# Side-chain replacements in a nanobody designed against DYN3

The target was the cytoplasmic dynein intermediate light chain DYN3 of *Saccharomyces cerevisiae*.

Target sequence: MDNCNAWDKLLSQNESTINSTETATITAIIYSPSSKTLHQFINICFPEGSNSILDTTLINYATIGWTNDLKENYSVDVYTLIRNTDDALDLLKPFLQEHSSKVRWLILLDWTLNDQKLWLNELSYAFNKIKQLNDDNEFSVWCLNSGEILNLQRHTTVWQSVHIDFILQTLRSFCYFNDSSLFYICEDHTEEKREEAQRLKYQELLKHFCEDRDMKDHIEMVKRSEILIPKGCDSIGLIKTVDERFEPTEVKEQHFLARYMDFIPTIDKIREDRKTTSGIDLDKLYPLEVFKVNIQEELGKMFAKYRENSRI

Starting nanobody, numbered sequentially: QVQLQESGGGLVQPGGSLRLSCAASGWWFRSNNMYWVRQAPEKGLEWVSTISSSGGYTWYKESVKGRFTVSRDNAKNTLYLQMNSLKPEDAAQYYCATRDYRYVGDEFEYRGQGTQVTVSS

Folding the sequences together gives this model.
């Protein structure tokens, strides 16, 4: 099997030097927190992959063809990876050693998993690790089920707009400094025609991302549940229009990670659930005592300032 | 309690200018981002511009960028929208709006009665 592939690869290189008018090949890697999140993403944004991606595998591979709105055909080599340990990305190392071309990364987050406090650390780890494993990367972060933002207060009174905005400003800042796109996937399941229109929009956005096309017509920064920010379309000033007290450059600092984790309202529930179900001890991974002192002071200052301004 | 009242709308020819004002009565103006939104007949509410609480950061809908300027005077609790080079598609009821930090949603929790902008052909 592998000997045939090596021979075919050699013949392919010779053919490509002669016939340079053929369809370009795209390599994409989908890095998902769960099989459920992965399948939702594929069904919404990448329906061409629905028959090729297996539900239960930690790693999957498929070659999928698509045609864009300009009638151009692409061959897409799609790898999927479910992250369930800190070392999951190392499983891609043998594949990445074979490729010298650009890799498009679709890093999935999911608003329904109650793990928002882990997002900044997971993104930081993933981006750093990916840059060590591969030289030529195009990044995007896709937040699925962002409609849950509109329902957070139905399940608890702890969530407020200040928390949603803080997460948004953190994600925007992280993506801005890491040259990444940021997309929220929000579906309205109440009307089939609207659901279909939303899916077509996200499918077009994915194709434009993978094909290195201009996406500036797909910007949404006002509706909290429908954020769409292509690479290069954000700025420090735009991020600060959400809440100017937020300092985007601090997102790169180690002390900010602790502030981020402590500010997010589902901290104790996420820790207890993760300890009992996943086997990963979050207290060892994120030692609260080191960060808790500084974070509680900063949160206290933030809430006091916010309450003082609101009481006037 | 947040109270908002828009003024300065009217009839103008294409290419003309108008300056909208929004008087705020309430303690929250100086600590809140402010927004201009508009609604044309047969269309939903459309975001136009954002200005941060200090006035230091602004953002505009692409179709009005370069033509509209949002500003605020926190000493007078007043929000402004300078509209230049007006087009027929800018005709709408214009509202100033703000959000309440306690609620999470895509909409704006407070807005005034609005002021009508009409652009004649």
């Amino acid at each position: 099997m592998d000997n045939c592939n090596a021979w075919d690869k050699l013949l392919s290189q010779n053919e490509s030097t002669i016939n340079s008018t053929e369809t370009a090949t795209i390599t994409a890697i989908i890095y998902s927190p769960s099989s459920k999140t992965l399948h939702q993403f594929i069904n919404i944004c990448f329906p061409e992959g629905s028959n090729s991606i297996l539900d239960t595998t930690l790693i999957n591979y498929a070659t999928i063809g698509w045609t864009n709105d300009l009638k151009e055909n692409y061959s897409v080599d799609v790898y999927t990876l479910i992250r369930n340990t800190d070392d999951a990305l190392d499983l891609l190392k043998p594949f990445l050693q074979e490729h010298s071309s650009k890799v498009r990364w679709l890093i999935l987050l999911d608003w329904t998993l109650n793990d928002q406090k882990l997002w900044l650390n997971e993104l930081s780890y993933a981006f750093n690790k990916i840059k060590q494993l591969n030289d030529d990367n195009e990044f995007s972060v896709w937040c699925l089920n962002s409609g849950e933002i509109l329902n957070l207060q139905r399940h608890t009174t702890v969530w407020q707009s200040v928390h949603i905005d803080f997460i948004l400003q953190t994600l925007r800042s992280f993506c801005y400094f890491n040259d990444s796109s940021l997309f929220y996937i929000c579906e309205d399941h109440t009307e089939e025609k609207r659901e279909e229109a939303q899916r077509l929009k996200y499918q077009e956005l994915l194709k434009h991302f993978c094909e290195d096309r201009d996406m500036k017509d797909h910007i949404e920064m006002v509706k909290r549940s429908e954020i769409l920010i292509p690479k290069g379309c954000d700025s420090i000033g735009l991020i600060k229009t959400v809440d100017e007290r937020f300092e985007p450059t601090e997102v790169k600092e180690q002390h900010f990670l602790a502030r981020y984790m402590d500010f997010i309202p589902t901290i104790d529930k996420i820790r207890e659930d993760r300890k009992t179900t996943s086997g990963i001890d979050l207290d060892k991974l994120y030692p609260l005592e080191v960060f808790k002192v500084n974070i509680q002071e900063e949160l206290g200052k933030m809430f006091a300032k916010y309450r003082e301004n609101s009481r006037i | 309690q947040v109270q908002l009242q828009e003024s300065g709308g009217g009839l103008v020819q294409p290419g003309g200018s108008l300056r909208l004002s929004c008087a705020a009565s309430g303690w929250w103006f100086r600590s809140n981002n402010m927004y201009w939104v508009r609604q044309a007949p047969e269309k939903g509410l459309e975001w136009v511009s954002t200005i941060s609480s200090s006035g230091g950061y602004t953002w505009y809908k692409e179709s009005v960028k370069g033509r509209f300027t949002v500003s605020r005077d926190n000493a007078k609790n007043t929000l402004y929208l300078q509209m230049n080079s007006l087009k027929p598609e800018d005709a709408a009821q214009y509202y100033c709006a703000t959000r309440d930090y306690r609620y999470v949603g895509d909409e704006f929790e407070y807005r005034g009665q609005g002021t009508q902008v009409t652009v004649s052909s």

All structures and binding outcomes described here were computed, and none was measured in an assay.

## 1. Y57S+W59I

The CDR2 variant Y57S+W59I ranked far worse than the starting design, which remained the template. Y57 had rested against target G237, K240, T241 and E244, and W59 against target M221, V222 and L238. The variant could not be placed reliably, perhaps because smaller side chains left this surface uncovered.

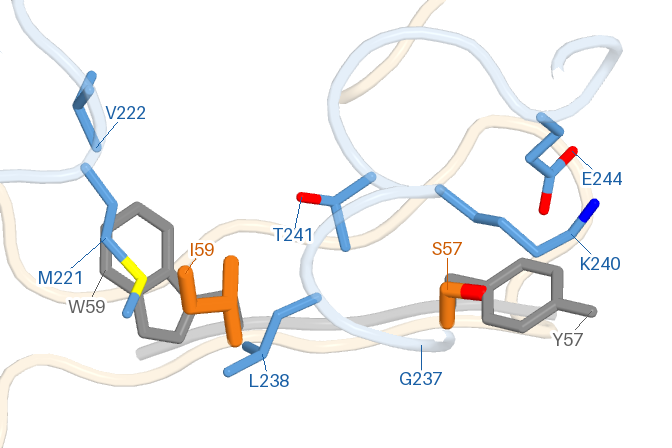
Y57S+W59I near target V222, L238 and T241, with old side chains gray, new ones orange and target residues blue. Each close-up shows one of several predicted models, with close polar atoms joined by dashes; the text goes by what most predictions agree on, which may be fewer bonds.

## 2. F108Y

F108Y, in CDR3, was predicted to be strongly deleterious. The phenylalanine had contacted target V222, whereas the tyrosine variant had no dependable binding geometry. The added hydroxyl may have been poorly tolerated at this nonpolar contact.

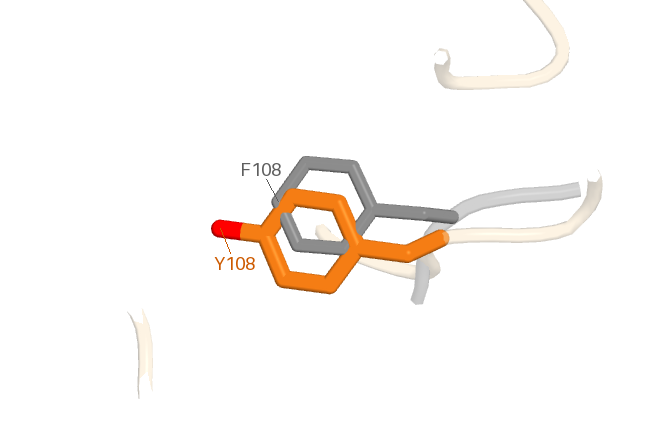
F108Y, with the template superposed on the variant's pose and no target residue close enough to draw.

## 3. Y103T+G105Y

Y103T+G105Y, also in CDR3, came out far behind in the prediction. Y103 had only grazed target Q153, S161 and R224, while the G105 backbone had hydrogen-bonded to target R224. No convincing complex emerged. A ring in place of glycine may have crowded the loop, although neither replacement was tested alone.

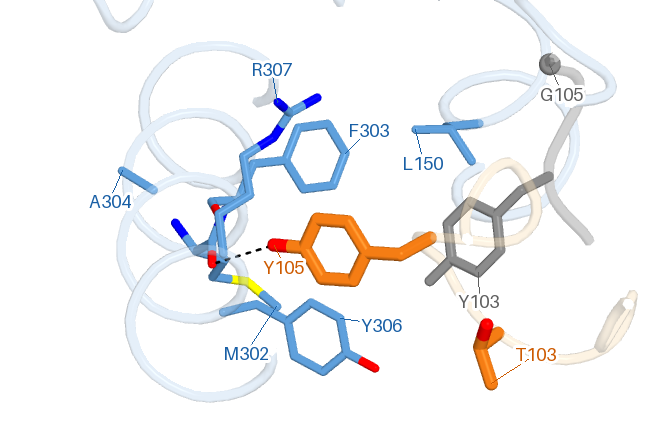
Y103T+G105Y near target L150, F303 and Y306, with the template superposed on the variant's pose.

## 4. W28T+W59Y

W28T+W59Y ranked better and became the template. In CDR1, W28 had lacked a stable partner, whereas T28 touched target E297. In CDR2, Y59 retained the contacts with target M221, V222 and L238, suggesting that a smaller ring sufficed.

The nanobody also shifted: its Y103 gained a backbone hydrogen bond to target R224, its V104 lost one to target Q153, and its D106 left target L150. The gain could not be assigned to either replacement.

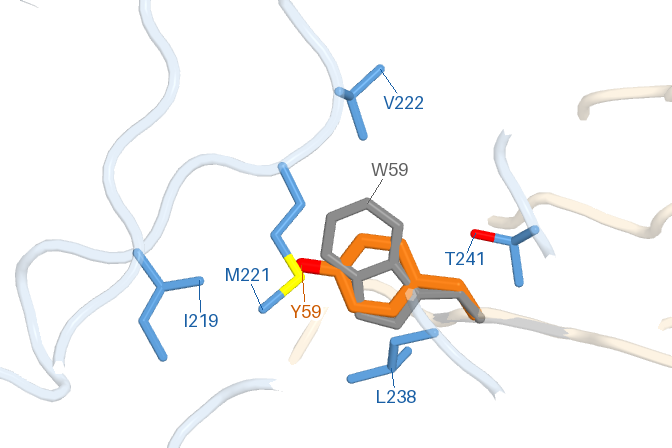
W59Y beside target M221, V222 and L238, with the earlier binder superposed on the new pose.

## 5. R99W

The CDR3 replacement R99W was expected to hurt considerably. R99 had hydrogen-bonded to the backbone of target V222, despite lying near the like charge of target R224. Tryptophan leaned against R224 but lost that bond, and binder Y59 exchanged its packing with target M221 and V222 for hydrogen bonds nearby. The arginine's bond apparently outweighed any repulsion.

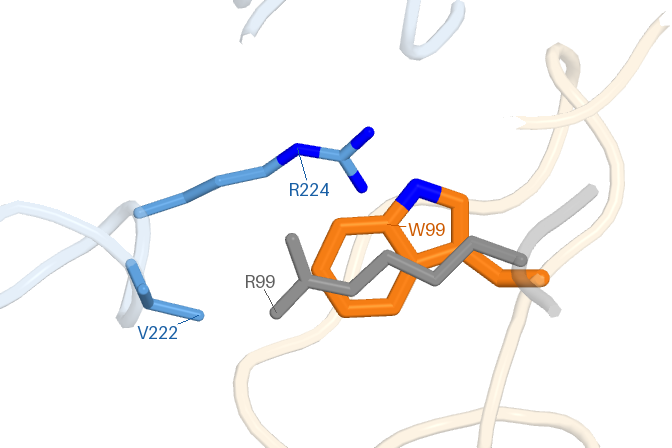
R99W with target V222 and R224.

## 6. S54D

With S54D in CDR2, the design ranked far worse. S54 had hydrogen-bonded to target E244 through both backbone and hydroxyl. Aspartate probably set one negative charge against another, and the variant's placement was uncertain.

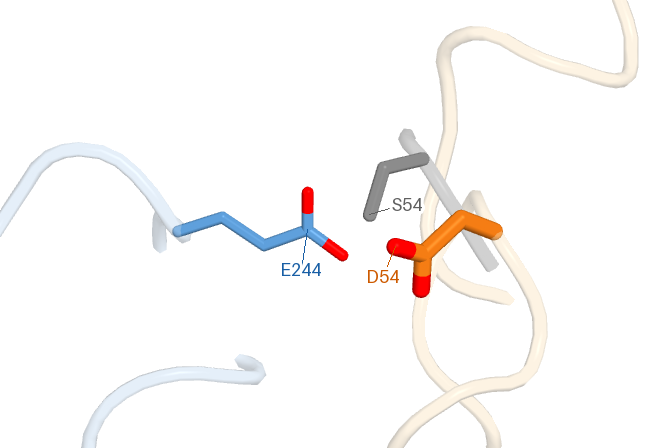
S54D with target E244.

## 7. W27F

W27F, in CDR1, came out slightly ahead in the prediction and was carried forward. Neither ring made a lasting contact with DYN3, so the contacts did not explain this small gain.

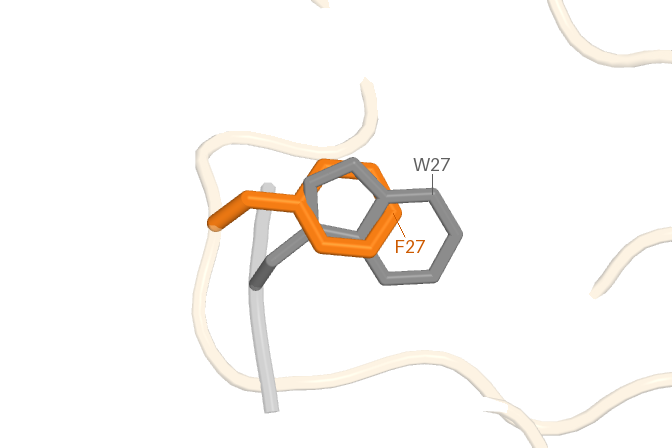
W27F, with no target residue near enough to show.

## 8. S52Y+Y59M+V104K

S52Y+Y59M+V104K was predicted to be highly deleterious. In the template, S52 had hydrogen-bonded to target E244, Y59 had covered the hydrophobic patch around target V222, and V104 in CDR3 had contacted target I149, Q153, S161 and I164. Without a trustworthy pose, the effects of added bulk, a lost ring and a new charge could not be separated.

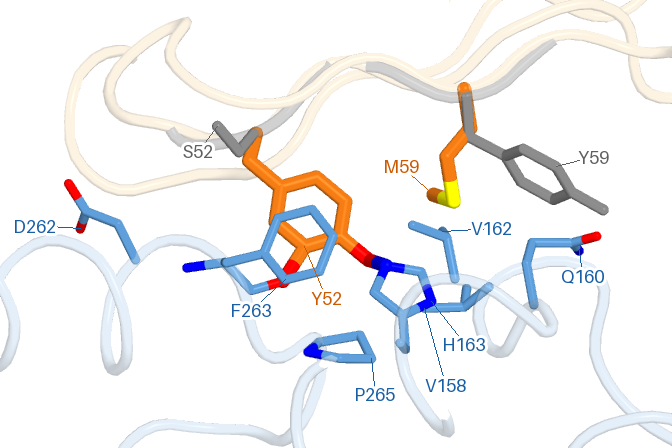
S52Y+Y59M near target V158, H163 and F263, with the template superposed on the variant's pose.

## 9. S52N+V104N

S52N+V104N ranked far worse. N52 still hydrogen-bonded to target E244, and N104 traded packing against target I149 and I164 for side-chain hydrogen bonds to target Q153, S161 and R224. However, the nanobody moved, and its S53 and S54 lost bonds to E244. The new polar contacts seemingly could not offset these losses.

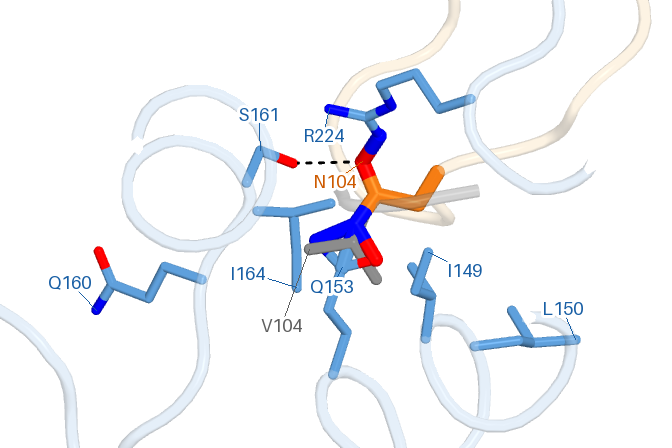
V104N among target I149, Q153, S161 and R224.

## 10. R99E+Y103Q+G105F

The CDR3 variant R99E+Y103Q+G105F fell far behind in the prediction. R99 had bonded to the backbone of target V222, Y103 had engaged target Q153 and R224, and G105 had scarcely reached DYN3. No reliable complex was obtained. The result echoed earlier setbacks at these positions without identifying one cause.

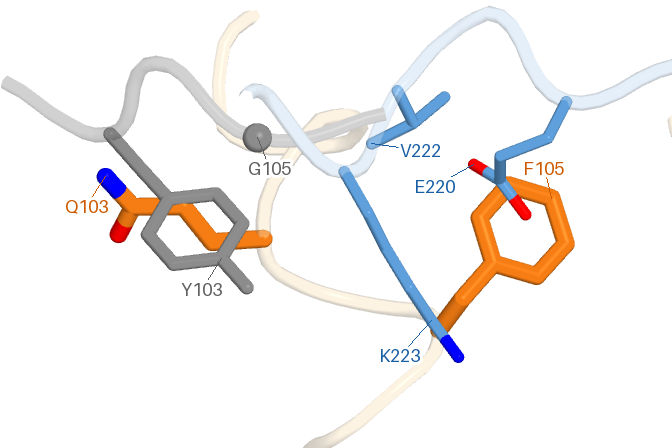
Y103Q+G105F near target E220, V222 and K223, with the template superposed on the variant's pose.

## 11. D100G+Y101N+V104T

D100G+Y101N+V104T, in CDR3, was predicted to be beneficial and became the template. G100, like the aspartate, merely brushed target S161, and N101 preserved the bonds from its backbone to that residue. T104 gave up the valine's packing and only skimmed target L150.

As the pose shifted, neighbouring residues took over: binder R102 settled against target Q153, while binder Y103 reached target I149 and bonded through its backbone to Q153. Glycine may have let the loop rearrange, but no replacement was isolated.

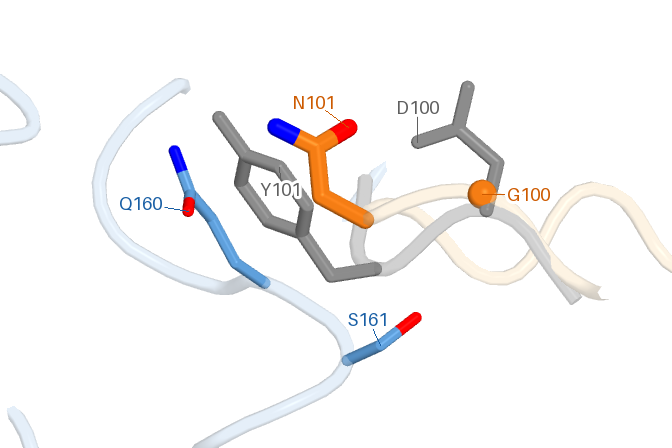
D100G+Y101N beside target Q160 and S161, with the earlier binder superposed on the new pose.

## 12. N101R+Y103S

N101R+Y103S ranked worse than the new template. R101 kept the backbone bonds to target S161, as tyrosine and asparagine had. S103 made backbone bonds but lacked the tyrosine's packing against target I149, L150 and R224 and its hydrogen bond to target S225. Binder R102 also lost contacts. Removal of the ring was the likelier cause, though it was not tested separately.

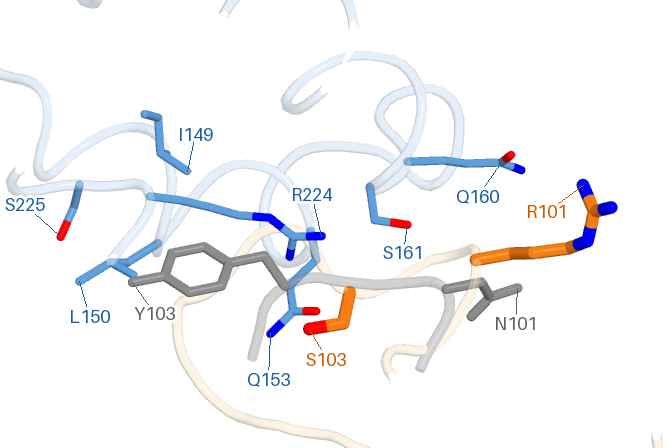
N101R+Y103S among target I149, L150, S161 and R224.

## 13. Y57H

Y57H, in CDR2, was predicted to be neutral, and the template kept its tyrosine. Histidine still lay against target K240 and T241, but not G237 or E244, and binder S53 lost its backbone bond to target E244. A smaller ring therefore appeared adequate.

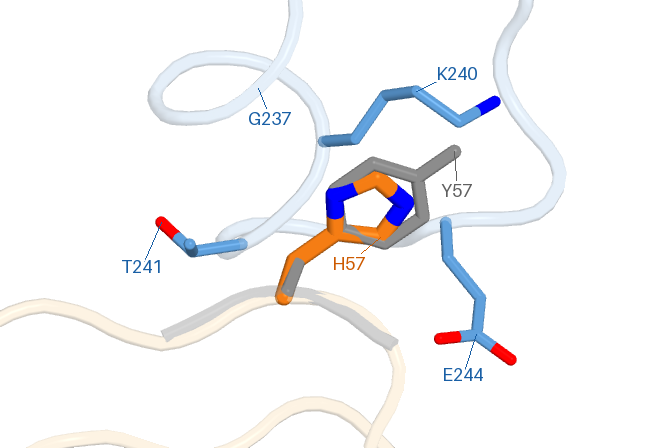
Y57H with target G237, K240, T241 and E244.

## 14. N33L+Y57N

N33L+Y57N was expected to hurt and was not retained. N33, in CDR1, had hydrogen-bonded to the backbone of target T241 and V242, whereas leucine could only pack against V242. N57 kept most of the tyrosine's contacts and bonded to target E244. New contacts appeared at target R311 and I312, but binder S53 and R99 each lost a hydrogen bond. The missing N33 bonds plausibly contributed, although the two replacements were not separated.

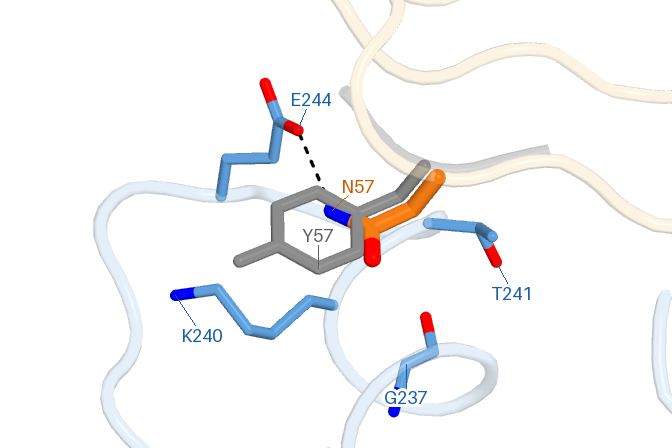
Y57N with target G237, K240, T241 and E244.

## The resulting design and its interface

The best design was variant 11, which carried W27F+W28T+W59Y+D100G+Y101N+V104T. It ranked far better than the start, and its interface was predicted with confidence.

Final sequence: QVQLQESGGGLVQPGGSLRLSCAASGFTFRSNNMYWVRQAPEKGLEWVSTISSSGGYTYYKESVKGRFTVSRDNAKNTLYLQMNSLKPEDAAQYYCATRGNRYTGDEFEYRGQGTQVTVSS

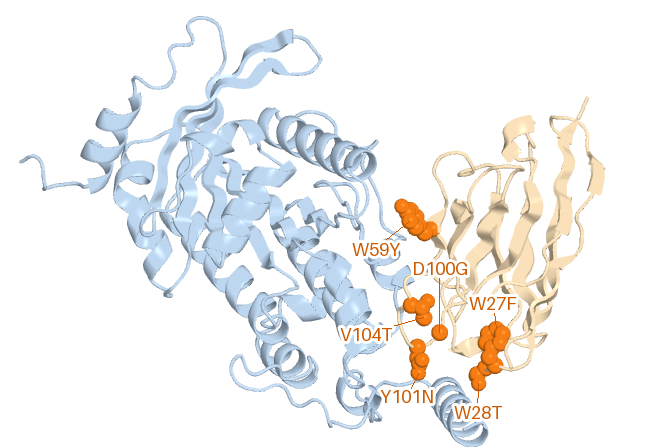
The final complex, with DYN3 pale blue, the nanobody pale orange and side chains differing from the start as orange spheres.

The predictions favored small, neutral hydrogen-bond donors at binder positions 52–54 around target E244, and asparagine at 33 facing the target backbone. Aromatic residues supplied much of the packing: tyrosine or histidine at 57 against target K240 and T241, and binder Y59, F108 and framework W47 around target V222.

In CDR3, they favored arginine at 99 and tyrosine at 103, supported by R102 against target Q153 and a salt bridge from E107 to target R224. Position 101 held target S161 through its backbone with every side chain tried. The clearest replacements to avoid were aspartate at 54, tryptophan at 99 and tyrosine at 108. Larger residues at 52 or 105, leucine at 33 and loss of the ring at 59 or 103 were also disfavored, though they were assessed only in combinations.